# Minibinder variants against bacterial S-adenosylmethionine decarboxylase proenzyme

Target, bacterial S-adenosylmethionine decarboxylase proenzyme: MSHALSKHLLVDLYGCPADLLNDVTGLETVMIEAAQRAGATVINSMFHHFSPFGVSGVVVIQESHLTIHTWPEQGFAAVDLFTCGTQTKPRRALIHLKRALQSTRVEVRQFRRGQGDASPAKTGSSRNFGG

Starting binder: NKKKKKLLKELEEQLKEMKEFMKRFEERMKELVKERGGDEELKKTIEEIKAALERYKRFLEFRIKEAS

Co-folded model of the target and the binder:
């Protein structure tokens, strides 16, 4: 797959109910559905609940992946969406995530082909989280 | 400083759990690669995911350093 067709979207979801963000089984379902709505084929997934709050998860799709990290006590979730090819529809995943997680505000940042800006792995908004 | 000590312990526990998650992910992906006959595209995707998880681990490490 051409690297010029790869996109990395950093999706920050605010105002999510804490119980939804702490539900590891529900989050796995939501994330798999988001991938499917984007037109991706899901190969595998793995999710983990952290003590006392928070979930991290990975959805492996054909030639790409999605990740999520949540902070239920802050109503915040950070989703990394990596997509390849022009056939995927990442906007459909974003719409699904906002609806399913009942987010009140979604911020999206886009990075190109592995050359992200300074904070691609800070699973909260690098501008809003601070630390 | 009791609040800082408590935050630091929670972050350290989360880092420990993240490392365990990353190890379990790697083991599951080794099985998936074997099942798919050493699929090279899958291997590349797995390396990209490992890099993303590593970035999150480093984020936790930065938070621990700042809290200490």
């Amino acid at each position: 797959m051409s690297h010029a067709l790869s996109k990395h979207l950093l999706v920050d979801l605010y105002g999510c109910p804490a119980d939804l963000l702490n539900d590891v089984t529900g989050l796995e379902t939501v994330m798999i559905e988001a991938a499917q709505r984007a037109g991706a084929t899901v190969i595998n997934s793995m999710f983990h609940h952290f003590s006392p709050f928070g979930v991290s998860g990975v959805v492996v799709i054909q030639e790409s992946h999605l990740t999520i990290h949540t902070w239920p006590e802050q109503g915040f979730a950070a989703v990394d969406l990596f997509t390849c090819g022009t056939q995927t529809k990442p906007r459909r995943a974003l719409i699904h995530l906002k609806r399913a997680l009942q987010s009140t505000r979604v911020e999206v940042r886009q990075f190109r082909r592995g050359q992200g800006d300074a904070s691609p792995a800070k699973t909260g908004s690098s501008r809003n989280f601070g630390g | 400083n009791k609040k800082k000590k408590k935050l630091l312990k929670e972050l350290e526990e989360q880092l420990k759990e993240m490392k365990e998650f990353m190890k379990r992910f790697e083991e599951r992906m080794k099985e998936l690669v074997k099942e798919r006959g050493g699929d090279e595209e899958l291997k590349k995707t797995i390396e990209e995911i490992k890099a993303a998880l590593e970035r999150y681990k480093r984020f936790l490490e930065f938070r621990i350093k700042e809290a200490s």

All structures and changes in binding described here were computed by a model, and none was measured.

## 1. T45I and A52N

With T45I and A52N, both in the binder's second helix, the modelled interface improved greatly. Thr45 had touched target Ser64, whereas the larger Ile45 also reached Glu63 and His65. Ala52 had only grazed target His65, but Asn52 hydrogen-bonded to Thr67, His69 and Asp80 on the target's strands. An amide can both donate and accept hydrogen bonds, which plausibly suited this polar patch. Neither swap was tested alone, and both entered the parent sequence.

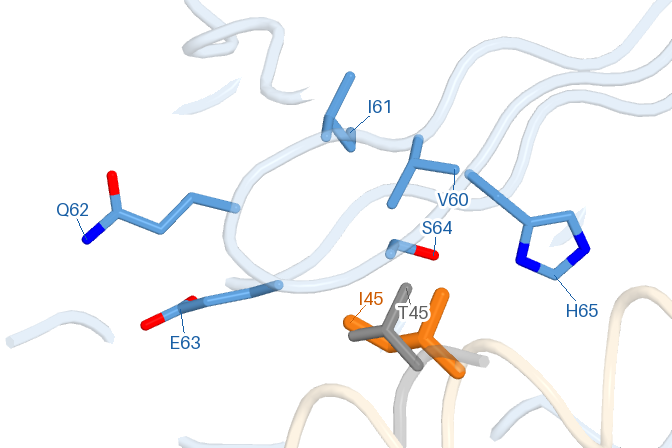
T45I near target Glu63, Ser64 and His65, with the old side chain in gray, the new one in orange and target residues in blue. Throughout, dashed lines are the polar contacts of just the one model drawn; the text goes by what most predictions agree on, which may be fewer bonds.

## 2. E10D and R36L

The first-helix swaps E10D and R36L had essentially no predicted effect. The shorter Asp10 still lay against target Pro52. Leu36 kept little of the contact that Arg36 had made with target Ile43, and binder Arg28 lost its hydrogen bond to the backbone of target Ser45. These losses appeared tolerable, and the parent sequence was retained.

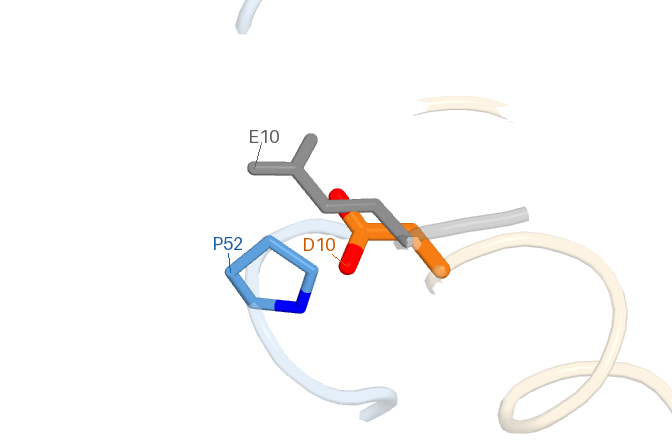
E10D beside target Pro52.

## 3. R28F and R36L

Pairing R28F with R36L was computed to be highly unfavorable. Binder Arg28 had hydrogen-bonded to target Asn44 and the Ser45 backbone while resting on Met46. Phe28 touched the same residues but could not form those bonds, and a new salt bridge from binder Arg55 to target Asp80 did not compensate. Leu36 again drew away from target Ile43, as tolerated in variant 2, so the likelier problem was an aromatic ring at this partly polar site. Neither swap was kept.

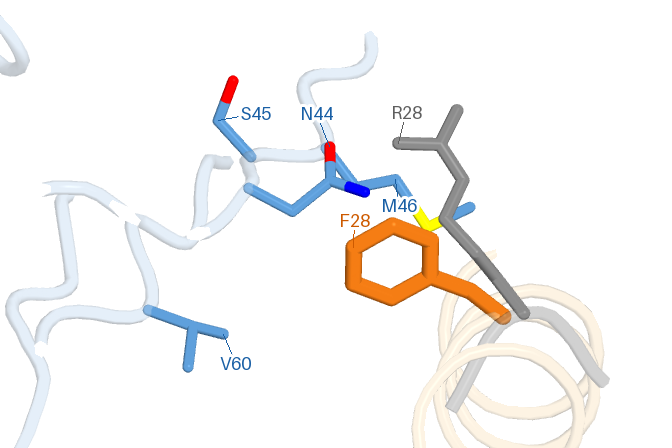
R28F with target Asn44, Ser45, Met46 and Val60.

## 4. M18I, R24N and N52T

The modelled interface deteriorated sharply with M18I, R24N and N52T, and the binder could not be placed reliably. In the parent sequence, Met18 had covered target Phe50, Arg24 had engaged target Met46 and His48, and Asn52 had bonded to the polar patch. Each replacement had less reach, which may have mattered, but their effects could not be separated. The variant was dropped.

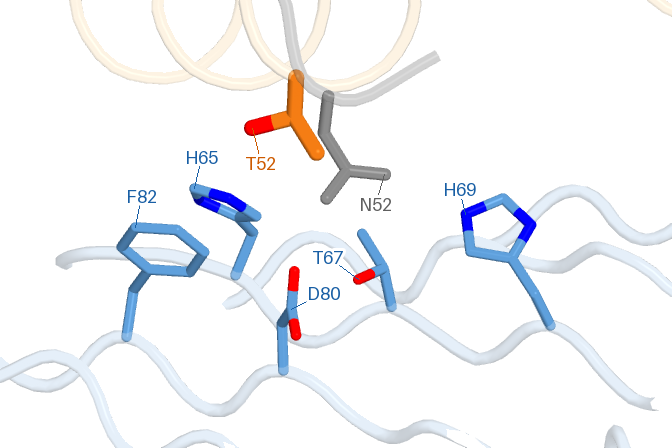
N52T with target His65, Thr67, His69, Asp80 and Phe82.

## 5. E17W and I49L

E17W with I49L made the binder much less likely to bind, by the model, and was not adopted. No dependable pose emerged. Binder Glu17 had hydrogen-bonded to target His48 and the Ser51 backbone, a role poorly suited to a bulky indole. Binder Ile49 had sat against target Val58 and His65, where leucine's different branching might also have spoiled the fit.

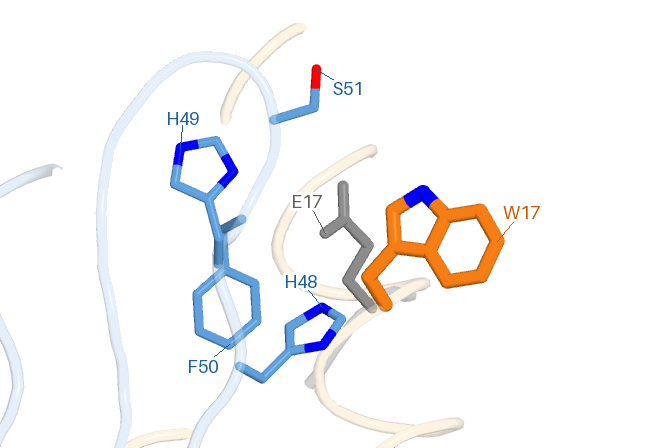
E17W near target His48, Phe50 and Ser51, with the variant overlaid on the earlier design's pose.

## 6. E48M and Y56A

The predicted effect of E48M and Y56A was positive. Binder Glu48 had contacted only target His65, while Met48 also reached Phe82, a natural partner for a flexible, nonpolar chain. Ala56 gave up the packing of Tyr56 against target Trp71 and scarcely reached His69. The methionine may have outweighed that loss, or removing the ring may itself have helped. Both swaps joined the parent sequence.

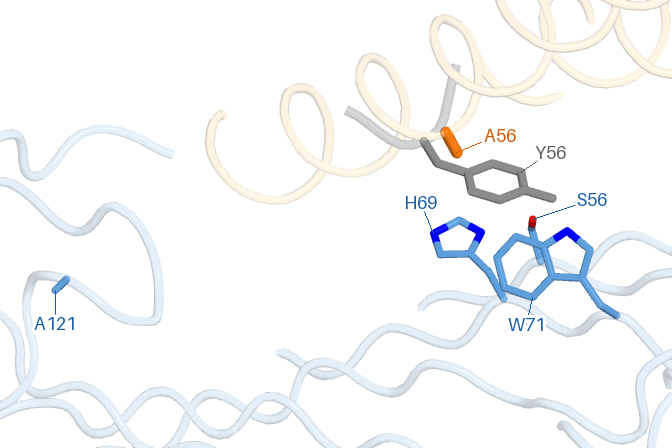
Y56A with target Ser56, His69, Trp71 and Ala121.

## 7. E17W, R28Y and I49N

A variant carrying E17W, R28Y and I49N was computed to be strongly unfavorable and had no trustworthy placement. It exchanged the binder's hydrogen-bonding Glu17 and Arg28 for rings and put a polar amide where Ile49 had met target Val58. Any of these could have been responsible, and the parent sequence stood.

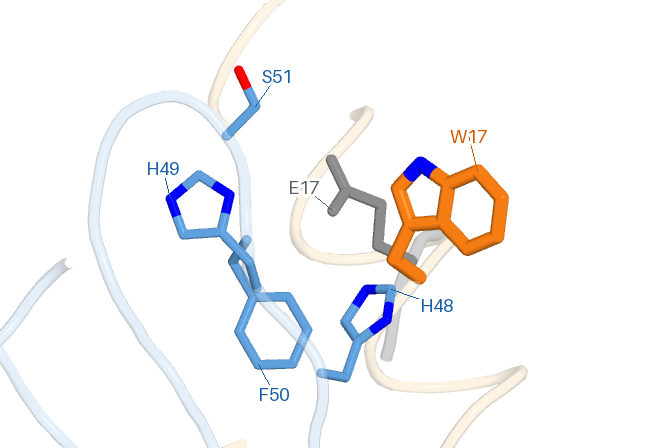
E17W with target His48, His49, Phe50 and Ser51.

## 8. Q14H, F25E and L32V

Q14H, F25E and L32V had a large negative predicted effect, leaving the binding pose uncertain. Binder Gln14 had bonded to the target backbone at Ser51 and Phe53, Phe25 had lain on target Met46, and Leu32 had covered target Ile43 and Asn44. Placing a carboxylate beside the nonpolar methionine was one plausible cause, although it was not isolated. None of the swaps was retained.

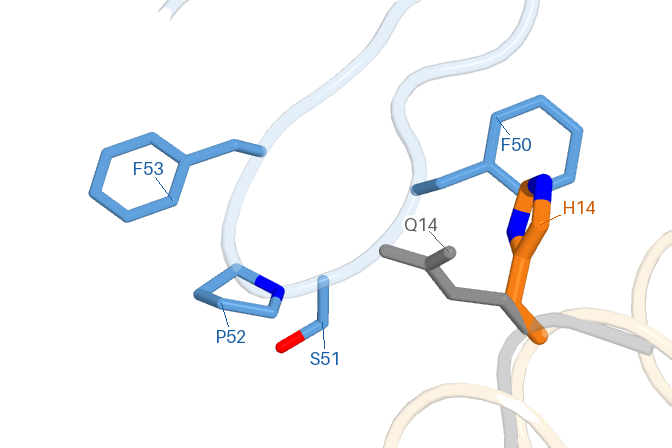
Q14H near target Phe50, Ser51, Pro52 and Phe53, with the variant superposed on the earlier design's pose.

## 9. E13Q and N52S

After E13Q and N52S, the modelled interface deteriorated markedly. Binder position 13 changed little, going from no stable contact to a glancing one with target Ser51. Binder Ser52, however, lost the hydrogen bonds that Asn52 had made to target Thr67, His69 and Asp80. A small hydroxyl probably could not match the amide's reach, and the variant was set aside.

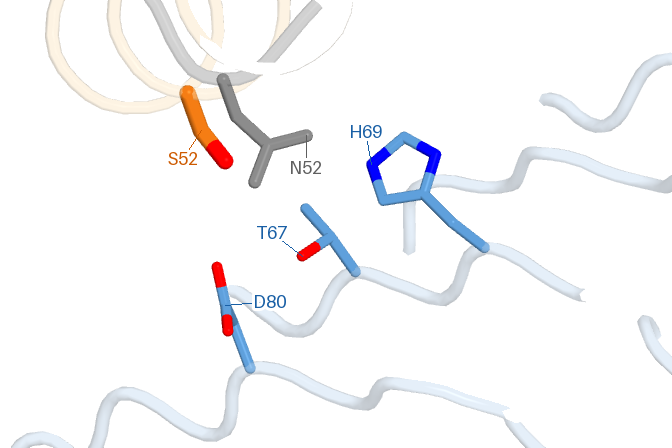
N52S facing target Thr67, His69 and Asp80.

## 10. F21T, E41Y and M48L

By the model, F21T, E41Y and M48L left the binder far less likely to bind, with no well-defined pose. Binder Phe21 had spanned target Met46, Phe47 and His48, a surface that threonine seemed too small to cover. Binder Glu41 had only brushed target Glu63, while Met48 had reached target His65 and Phe82. Loss of the ring was a reasonable but unconfirmed explanation. The parent sequence was unchanged.

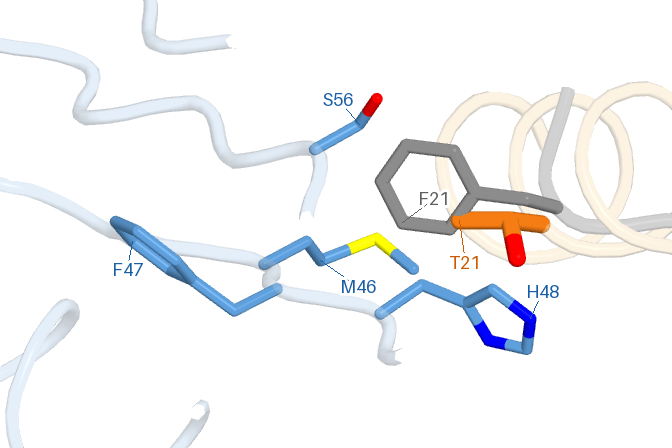
F21T near target Met46, Phe47 and His48, with the variant laid over the earlier design's pose.

## 11. F25Y and M48E

The combination of F25Y and M48E was computed to be very unfavorable and was discarded. Binder Tyr25 stayed on target Met46 and added Val58, but brought a hydroxyl into nonpolar surroundings. Returning binder position 48 to glutamate removed the contact with target Phe82, consistent with a benefit from methionine. Binder Gln14 also lost its bond to the target's Ser51 backbone.

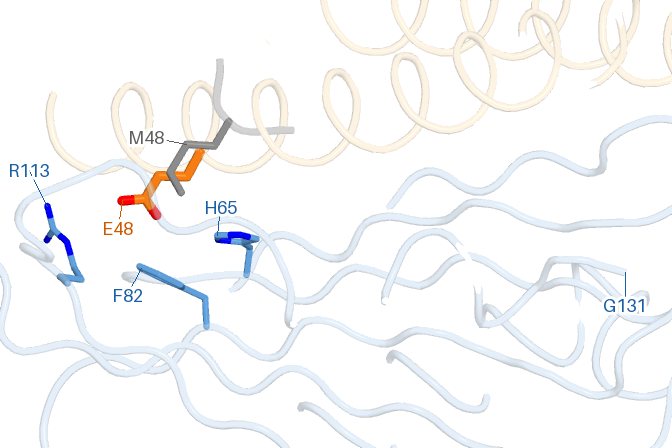
M48E with target His65, Phe82 and Arg113.

## 12. F25L and A51L

For F25L and A51L, the predicted effect was strongly negative. Binder Leu25 touched target Val58 as well as Met46, and neither Ala51 nor Leu51 made lasting contact with the target. The contacts therefore did not explain the result. The parent sequence kept Phe25 and Ala51.

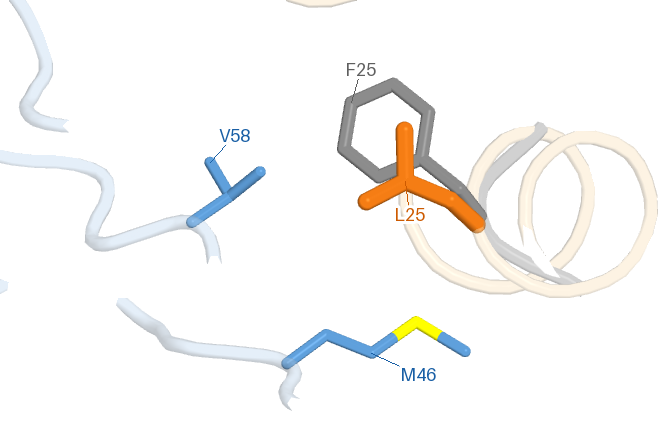
F25L beside target Met46 and Val58.

## 13. L42F and I49V

The modelled interface deteriorated substantially under L42F and I49V. Binder Leu42 had hardly reached target Val60, whereas Phe42 pressed against both Val60 and Ile43. Binder Val49 kept Val58 and His65 as target partners, though with a smaller side chain. Meanwhile, binder Leu32 lost target Ile43 and Arg28 lost its bond to the target's Ser45 backbone, suggesting that the new ring had displaced the first helix locally. Neither swap was carried forward.

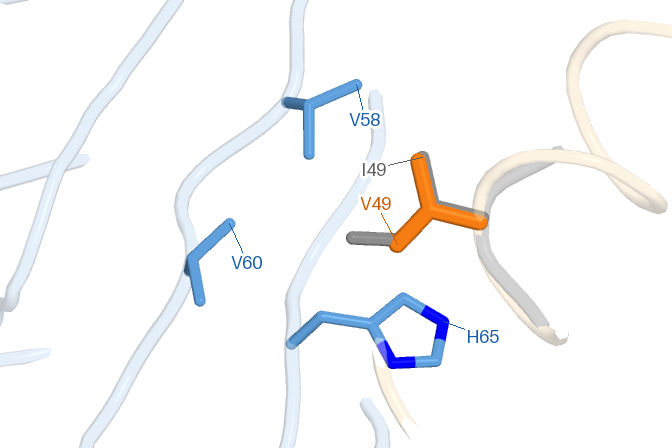
I49V with target Val58, Val60 and His65.

## 14. F25Y, I49F and A51G

Together, F25Y, I49F and A51G made binding much less likely, by the model, and gave no reliable complex. Binder Phe49 may have been too large for the place Ile49 had occupied against target Val58 and His65. Tyr25 again added polarity where Phe25 had met target Met46, and Gly51, at a position without steady target contact, could have weakened the second helix. The variant was not kept.

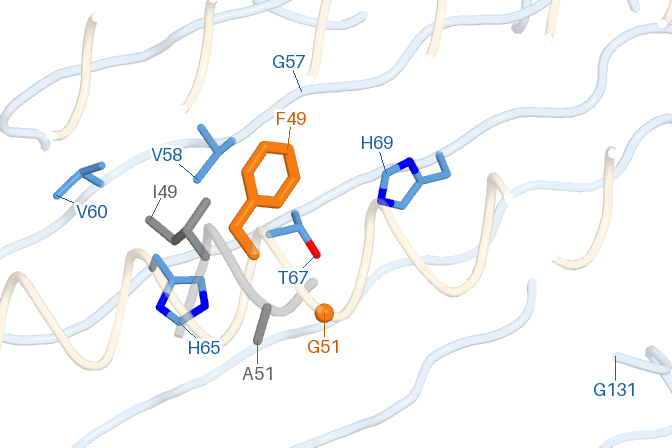
I49F and A51G with target Val58, Val60, His65, Thr67 and His69.

## 15. Q14R, R55G and F59Y

With Q14R, R55G and F59Y, the modelled interface improved. Binder Arg14 stayed on target Phe50, reached Trp71 and bonded to the Thr70 backbone, in place of Gln14's bonds to Ser51 and Phe53. Binder Tyr59 kept Phe59's contact with target Trp71 and added Phe129 and Gly130 in the target's C-terminal loop. Arg55 had grazed target Asp80, and its replacement by glycine may have made room for that loop, which Gly55 lightly touched.

Binder Leu11 also gained contact with target Trp71. Arg28 lost its bonds to target Asn44 and Ser45, so these were apparently dispensable and probably did not alone explain variant 3. All three swaps entered the parent sequence, with their separate contributions unresolved.

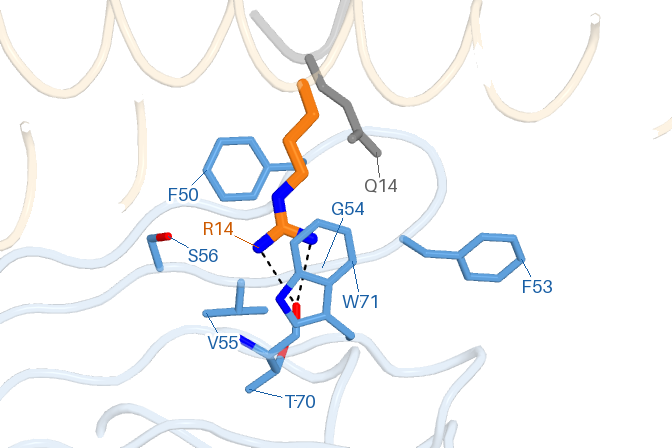
Q14R with target Phe50, Phe53, Thr70 and Trp71.

## 16. K44R and A56V

K44R and A56V were computed to be roughly neutral. Binder position 44 remained without a stable target contact, and Val56 met target His69 and Phe129 just as Ala56 had. Binder Leu11 lost target Trp71 at no evident cost. The parent sequence was left as it was.

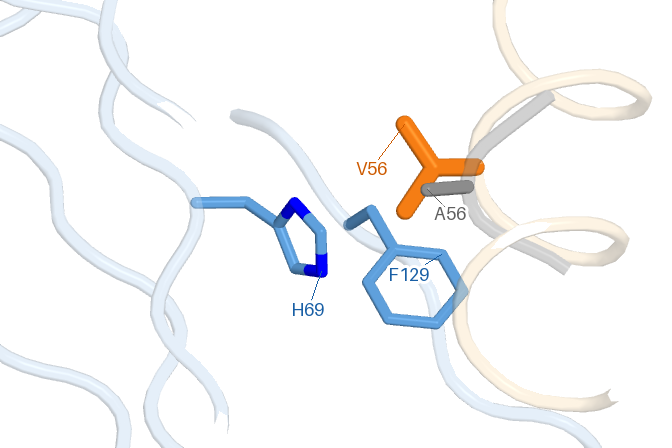
A56V beside target His69 and Phe129.

## 17. M48Q and N52K

M48Q and N52K had a strongly negative predicted effect and were not adopted. The polar binder Gln48 made only faint contact with target His65 and Phe82, where Met48 had packed. Binder Lys52 formed a salt bridge with target Asp80 and a hydrogen bond to His8, but abandoned Asn52's bonds to Thr67 and His69. The new charge pair apparently did not offset these combined losses.

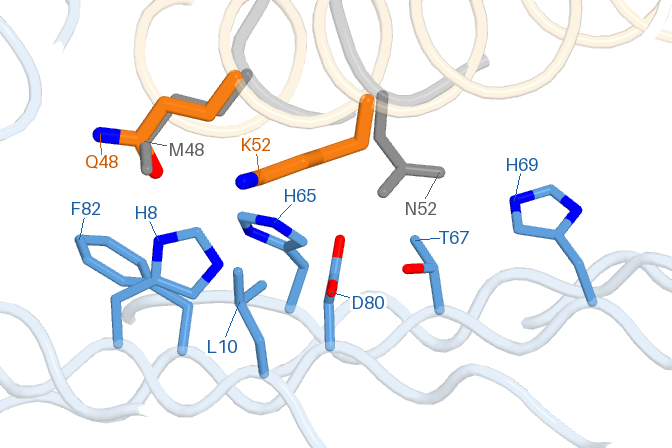
N52K and M48Q with target His8, His65, Thr67, His69, Asp80 and Phe82.

## Best design and the target's preferences

The best design was variant 15, which carried Q14R, T45I, E48M, A52N, R55G, Y56A and F59Y. Its interface was modelled with confidence, and it was computed to be far more favorable than the starting binder.

Final sequence: NKKKKKLLKELEERLKEMKEFMKRFEERMKELVKERGGDEELKKIIEMIKANLEGAKRYLEFRIKEAS

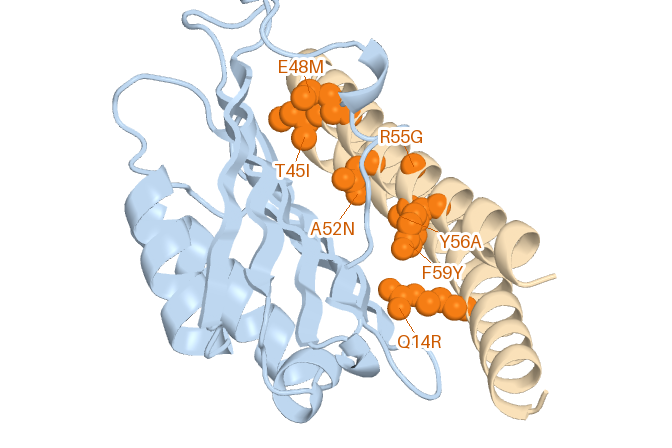
The whole final complex, with the target in pale blue, the binder in pale orange and side chains that differ from the start as orange spheres.

Most preferences were inferred from combined swaps. On the binder's second helix, the predictions favored Asn52 for hydrogen bonding to target Thr67 and His69, with nonpolar Ile45, Met48 and Ile49 around target His65, Phe82 and Val58. They also favored Gly55, alanine or valine at 56, and Tyr59 near the target's Trp71 and C-terminal loop. On the first helix, they favored a long Arg14 reaching target Trp71, a hydrogen-bonding Glu17 at target His48 and Ser51, and hydrophobic Met18, Phe21 and Phe25 over target Phe50 and Met46.

Conservative swaps at binder positions 10 and 44, and leucine at 36, appeared tolerated. The predictions argued against rings at 17, 28 and 42, and against polar side chains at 48. Every variant that replaced Phe21, Phe25, Ile49 or Asn52 was computed to be much less favorable, even when the new residue was chemically similar.